User: The target is an ArsR family transcriptional regulator from a candidate division TA06 bacterium: MEDMVRAFSALGNRRRFKIVVSLLESGGITVGEISRWHRIHQTAASRHLRKLEIAGLVRGEQRGPHVYYSAEVDSSSLAIRSILGIIKRSPKRRVK
The starting nanobody, numbered sequentially along its chain, is: QVQLQESGGGLVQAGGSLRLSCTVSGRTSSVRVMGWFRQAAGKGREFVAAMLWLSGISYHTDSVKGRFTISKDSAKNTMYLQMNSLKPEDTAVYYCAHASSGRGISDPEEWSNWGQGTQVTVSS

Predicted complex (target, then binder):
């Protein structure tokens, strides 16, 4: 129950929802790349990513000097996998 | 494999406009990231703009921001580049390209498939 509440709370922001949509499509990318794709400052991108990571929707992975963020499509949480699966299967809702 | 074909290039005076098209065929369900690059004579390929294909989220390099707009028509499997306020330094062969990820989009080596190119010439 807490996993689902955290996930929906994090996704209740249009910017964070769009970031999740893009990560499902782009694969793992850096905070700088998220900043460019979404036209937001890196500080704002980092803040959104932290909220998504705490909610279990995304994960950062260190590779050399960079951290790559990706959607947690293989999460151990059924709630997270189910929510991300719904978003991934909704092609006409991905824009905006 | 994905096949790409550009069209819409030509000769135009500075300040003018052109719209480039990139028709996508083959395994179109595998398309993830589409983009435009350009190559001026004697130079390497330079990133212009990219788009996440399904969502339409897009990004433009700073030198074309506000002048060029990337877009798509999903029903026609076609990507566009609307080029306004053209300058002589925009003269190049323009290529559309496909990539499997949004990582390192400014680097031509991160892109899998390329069209044959369309010439854009902007006279002063």
């Amino acid at each position: 129950m807490e996993d689902m509440v955290r996930a929906f709370s994090a996704l209740g922001n249009r910017r964070r929802f769009k970031i999740v949509v893009s990560l499902l499509e782009s694969g793992g990318i850096t905070v700088g790349e998220i900043s460019r794709w979404h036209r937001i400052h890196q500080t704002a991108a980092s803040r959104h990513l932290r909220k998504l990571e705490i909610a279990g929707l995304v994960r950062g992975e260190q590779r050399g000097p960079h951290v790559y963020y990706s959607a947690e499509v293989d999460s151990s949480s059924l709630a997270i996998r189910s929510i991300l699966g719904i978003i991934k299967r909704s092609p006409k809702r991905r824009v905006k | 494999q994905v096949q790409l074909q550009e069209s819409g290039g030509g000769l135009v005076q500075a300040g003018g406009s052109l719209r480039l098209s990139c028709t996508v065929s083959g395994r179109t369900s595998s398309v993830r990231v589409m983009g435009w690059f350009r190559q001026a004579a004697g130079k390497g390929r330079e990133f212009v703009a990219a788009m996440l294909w399904l969502s339409g989220i897009s990004y433009h390099t700073d030198s074309v921001k506000g002048r060029f707009t990337i877009s798509k028509d999903s029903a026609k499997n076609t990507m566009y580049l609307q080029m306004n306020s053209l300058k002589p330094e925009d003269t190049a062969v323009y290529y559309c390209a496909h990539a499997s990820s949004g990582r390192g989009i400014s680097d031509p080596e991160e892109w899998s498939n390329w069209g044959q190119g369309t010439q854009v010439t902007v006279s002063s």
Where does it sit?

Advisor: It covers a largely helical patch. CDR1, CDR2 and CDR3 surround target W37, while CDR2 hydrogen-bonds to target E25 and R39, and CDR3 to target S26, G28 and E33. All structures and binding effects here, however plausible, are computed rather than measured.

User: Take the binder mutations A50→W and M51→Y. A50 rests against target W37, which M51 only grazes.

Advisor: Predicted affinity falls sharply, and no reliable pose emerges. Two added aromatic rings may crowd the space around target W37.

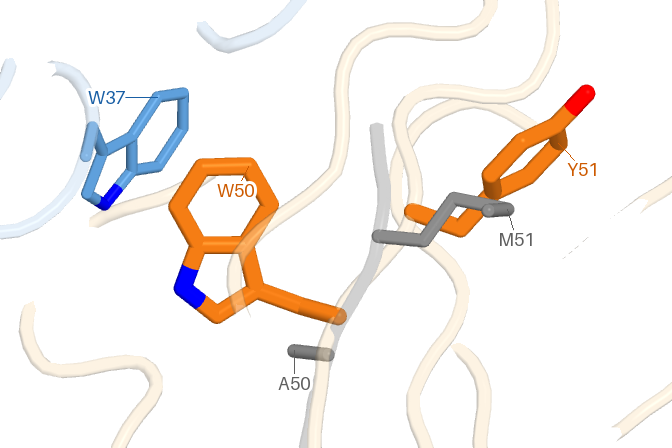
A50→W and M51→Y near target W37, with old side chains gray, new ones orange and target residues blue. Dashes in these pictures mark polar contacts in a single prediction; the text follows the consensus of the predictions, so the two can differ.

User: What about L54→Y, G102→R and I105→T? L54 contacts target E25, G102 pairs backbones with target S26, and I105 lies against target W37.

Advisor: This design is predicted to bind much worse. Its placement is uncertain, though arginine might obstruct the close backbone approach that glycine allows.

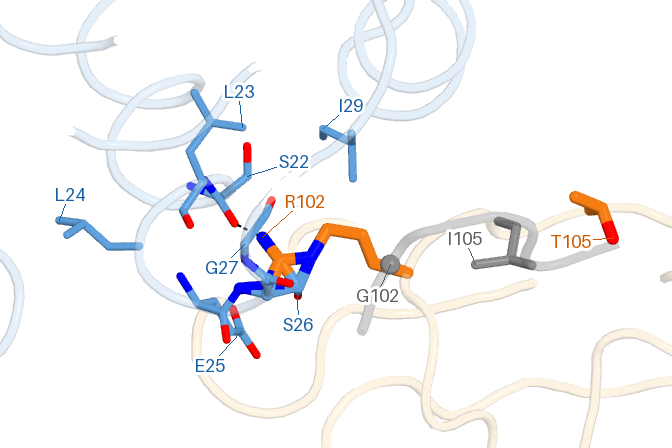
G102→R and I105→T with target S22, E25 and S26.

User: I57 leans on target W37, and S58 hydrogen-bonds to target R39. How do I57→T and S58→Q fare?

Advisor: They are predicted to destabilize the complex greatly. T57 still meets target W37, but Q58 loses the bonds to R39, perhaps because glutamine is too long.

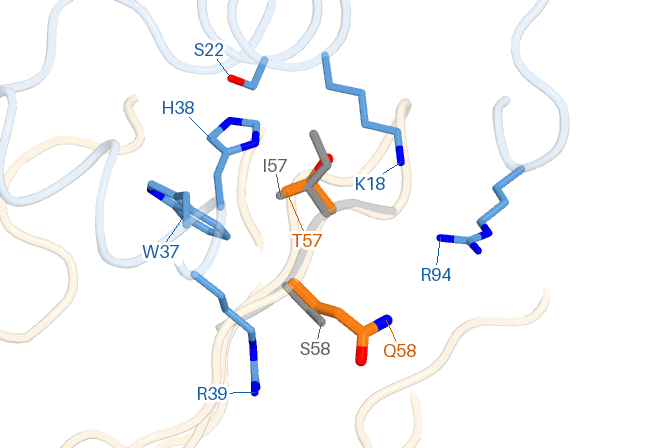
I57→T and S58→Q near target W37 and R39.

User: And L54→I with S55→D? Both original residues hydrogen-bond to target E25.

Advisor: Predicted affinity falls steeply, with no dependable pose. Aspartate plausibly repels the target glutamate, and cannot donate a hydrogen bond as serine's hydroxyl does.

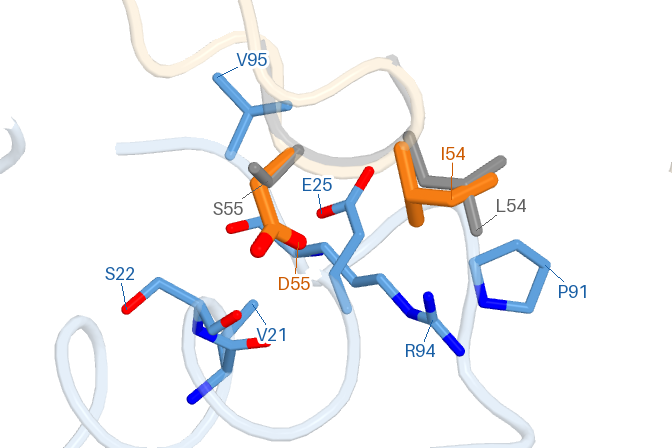
L54→I and S55→D near target E25, overlaid on the parent's pose.

User: Suppose S55→N and I105→A change the residues touching target E25 and W37, respectively.

Advisor: The pair is predicted to bind worse. N55 keeps the bonds to target E25 and reaches V21 and K92, while A105 still touches target W37. Alanine may bury less of that ring, but the contacts show no clear cause.

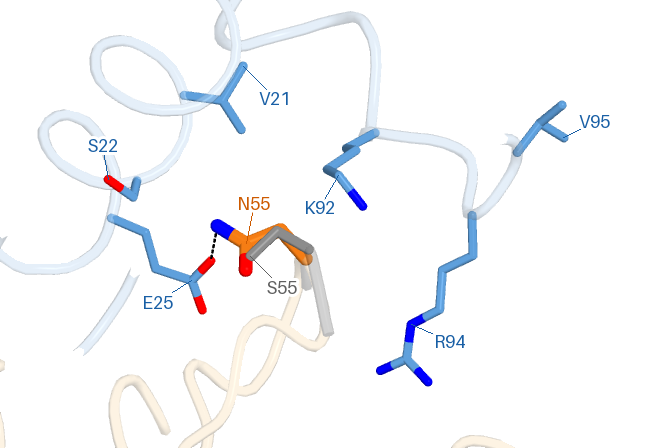
S55→N among target V21, E25 and K92.

User: Next come R32→N, I57→A and S101→R. R32 skims target E25, I57 sits on target W37, and S101 brushes target S26.

Advisor: Here predicted affinity falls. N32 packs against target E25 and A57 stays on W37, but R101 approaches the like-charged target R63, and binder S58 loses its backbone bond to target R39. Repulsion and thinner packing could both contribute.

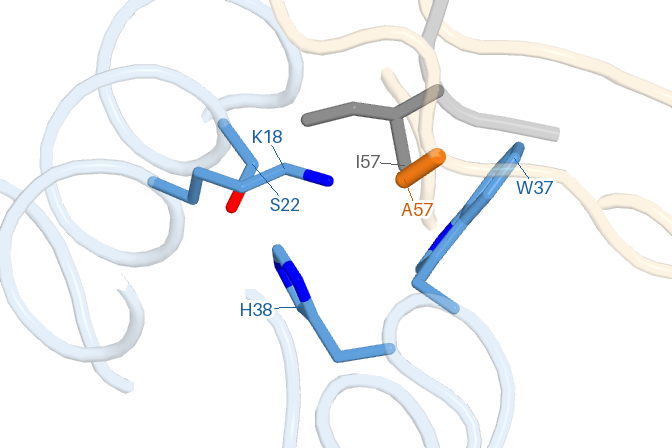
I57→A beside target S22, W37 and H38.

User: How about R32→K, R103→S and E109→S? R32 grazes target E25, and E109 has no steady partner. R103 bonds to target G28's backbone and lies against Y68, near R63.

Advisor: This design is predicted to bind better and becomes the parent. S103 hydrogen-bonds to target E33, K32 and S109 contribute little contact, and binder W53 loses its backbone bond to target E25. Trading repulsion from target R63 for a hydrogen bond probably helps, though no mutation is isolated.

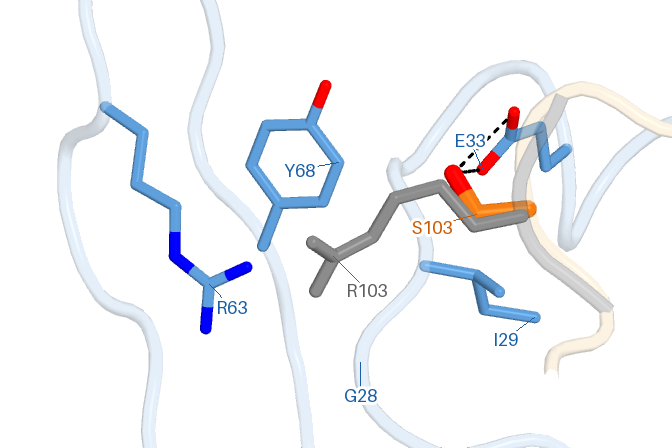
R103→S with target G28, E33, R63 and Y68.

User: In this parent, I57 touches target S22, W37 and H38, S58 bonds to target R39, and I105 meets target W37. What of I57→D, S58→T and I105→T?

Advisor: Together they are predicted to destabilize the complex severely. No pose is trustworthy, but burying a charge in isoleucine's place is likely costly.

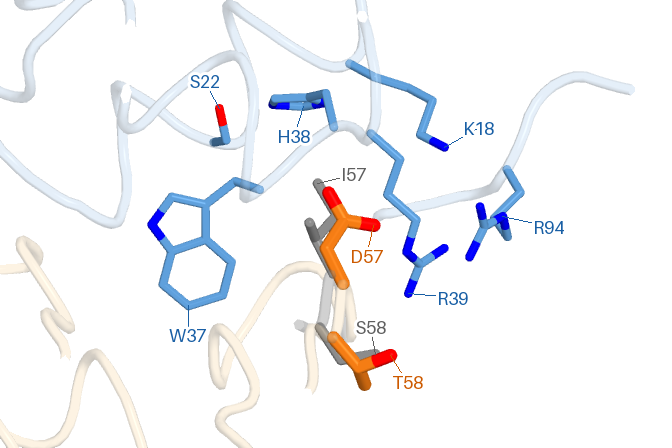
I57→D and S58→T near target W37, H38 and R39, overlaid on the parent's pose.

User: G56 has no lasting contact, and S101 now bonds to target S26's backbone. What happens with G56→E and S101→T?

Advisor: Predicted affinity is essentially unchanged, so the parent stays. T101 preserves the bond, presumably through its hydroxyl. E56 forms a salt bridge with target R94 and binder W53 regains its bond to target E25, without evident net benefit.

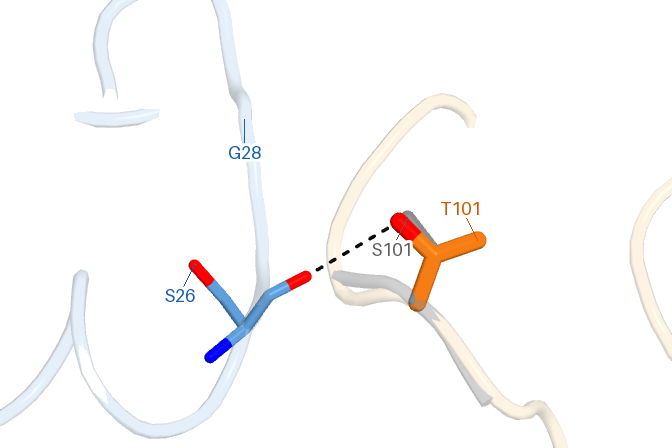
S101→T beside target S26 and G28.

User: Consider V33→Y, S55→I and G104→R. V33 rests on target W37, S55 bonds to target E25, and G104's backbone bonds to target E33.

Advisor: A large fall in affinity is predicted, with no settled pose. Isoleucine removes a hydroxyl that serves target E25, and the other two side chains may be too bulky.

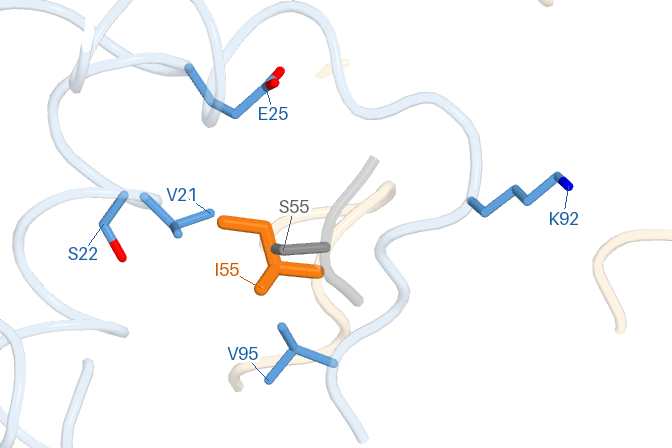
S55→I near target V21, S22 and E25.

User: And M51→A, S101→Y and G104→P? M51 skims target W37, while S101 and G104 bond to target S26 and E33, respectively.

Advisor: The design is predicted to bind far worse and cannot be placed reliably. Proline lacks a backbone NH and restricts the loop, which could disrupt the bond to target E33.

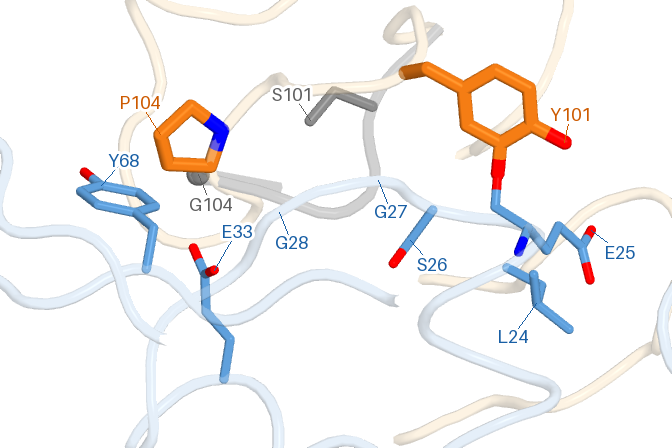
S101→Y and G104→P near target S26 and E33.

User: What about G56→E, S100→R and I105→T? Of the originals, only I105 has a steady contact, with target W37.

Advisor: Predicted affinity rises, and all three carry forward. T105 still lies against target W37, E56 just brushes target K92, and R100 finds no steady partner. These contacts leave the gain unexplained, but threonine at 105 is evidently tolerated here.

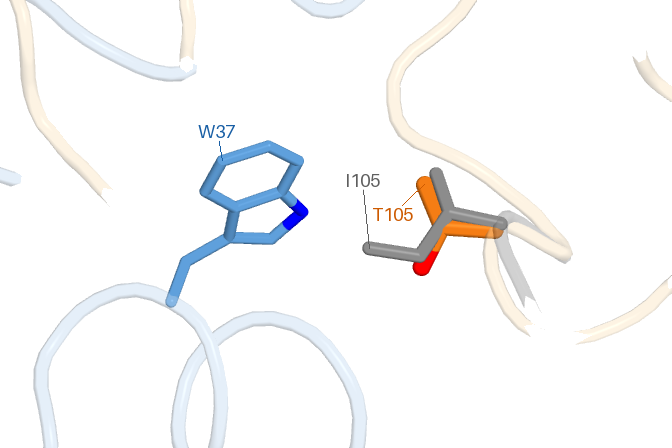
I105→T beside target W37.

User: Neither S106 nor E110 has a regular target contact. How do S106→E and E110→A do?

Advisor: They are predicted to stabilize the complex, giving a new parent. E106 forms a salt bridge with target R36, while A110 makes no steady contact. The charge pairing is the likelier cause, although the two change together.

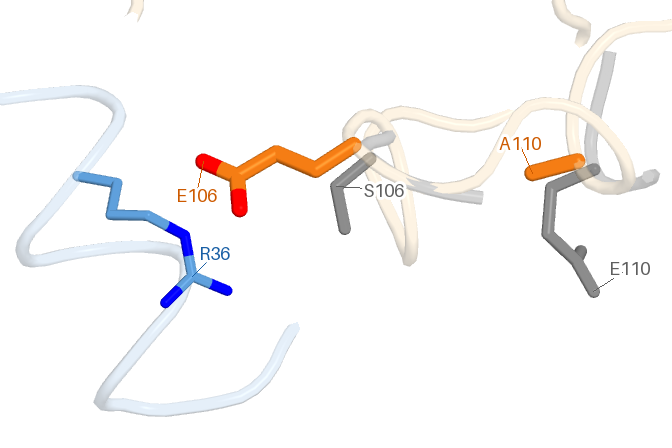
S106→E and E110→A, shown with target R36.

User: Take L52→F, I57→G and E106→S. L52 nestles among target S22, E25, S26 and W37, I57 covers target S22, W37 and H38, and E106 pairs with target R36.

Advisor: Predicted affinity falls a long way. F52 keeps the same neighbors, but G57 scarcely reaches target W37, the salt bridge disappears, and binder S101 and G102 release target S26. New contacts elsewhere in CDR2 apparently cannot compensate.

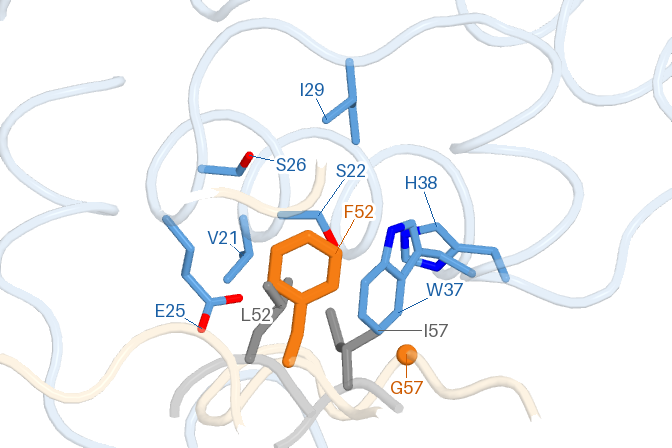
L52→F and I57→G among target S22, E25, S26 and W37.

User: And A50→E, E56→T and S58→R? A50 abuts target W37, E56 now grazes target R94, and S58 bonds to target R39.

Advisor: This combination is predicted to bind much worse, and its pose is unresolved. It may force a charge against the target's tryptophan and set arginine against arginine.

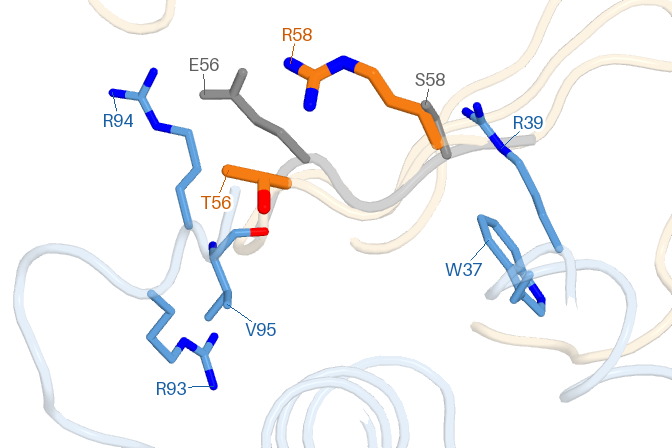
E56→T and S58→R near target R39 and R94, overlaid on the parent's pose.

User: What follows from I57→T, S103→Y and G104→V? I57 lies on target S22, W37 and H38, and the other two bond to target E33.

Advisor: The complex is predicted to be strongly destabilized, with no credible pose. Bulkier residues may not fit the turn beside target E33, and threonine offers less nonpolar surface at 57.

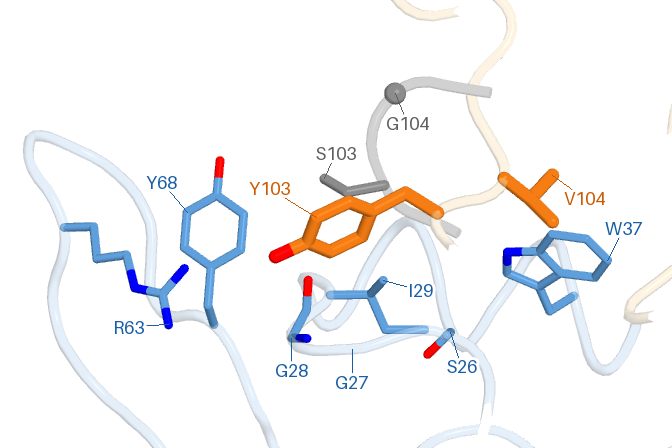
S103→Y and G104→V near target S26, W37 and Y68, overlaid on the parent's pose.

User: How about L52→M, I57→D and E106→S? L52 and I57 both contact target S22 and W37, and E106 pairs with target R36.

Advisor: Predicted affinity falls heavily. M52 retains leucine's contacts, but D57 only skims its target neighbors and S106 loses target R36. Weaker packing and the missing salt bridge probably outweigh binder W53's restored bond to target E25.

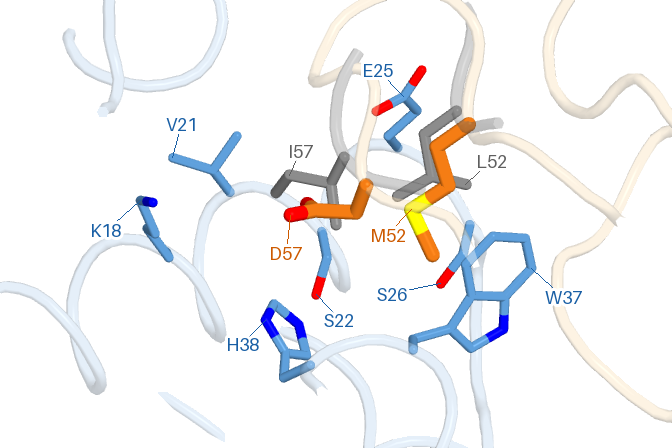
L52→M and I57→D with target S22, E25, W37 and H38.

User: Which design is best overall?

Advisor: It carries R32→K, G56→E, S100→R, R103→S, I105→T, S106→E, E109→S and E110→A, has a confidently modelled interface, and is predicted to bind far better than the start: QVQLQESGGGLVQAGGSLRLSCTVSGRTSSVKVMGWFRQAAGKGREFVAAMLWLSEISYHTDSVKGRFTISKDSAKNTMYLQMNSLKPEDTAVYYCAHARSGSGTEDPSAWSNWGQGTQVTVSS

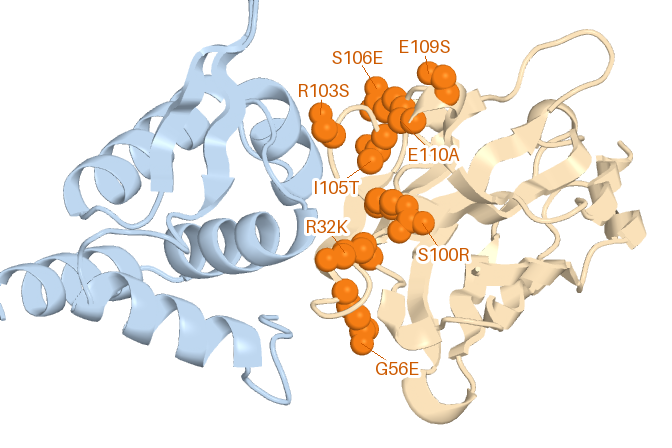
The final complex, with the target pale blue, the binder pale orange and mutated side chains as orange spheres.

User: What does this target want from a binder?

Advisor: The predictions favor surrounding target W37 with binder V33, A50, L52, I57 and Y59. Every design replacing I57 is predicted to bind worse, whereas 105 accepts threonine.

Around that core, they favor small hydrogen-bonding residues: S55, helped by L54's backbone, for target E25; S58 for target R39; serine or threonine at 101 and glycine at 102 for target S26; and S103 and G104 for target E33. Glutamate at 106 complements target R36.

They disfavor bulk at 33, 50, 102 and 104, acids at 50, 55 and 57, and arginine near target R39 or R63. Because the mutations come in groups, these individual preferences remain inferences.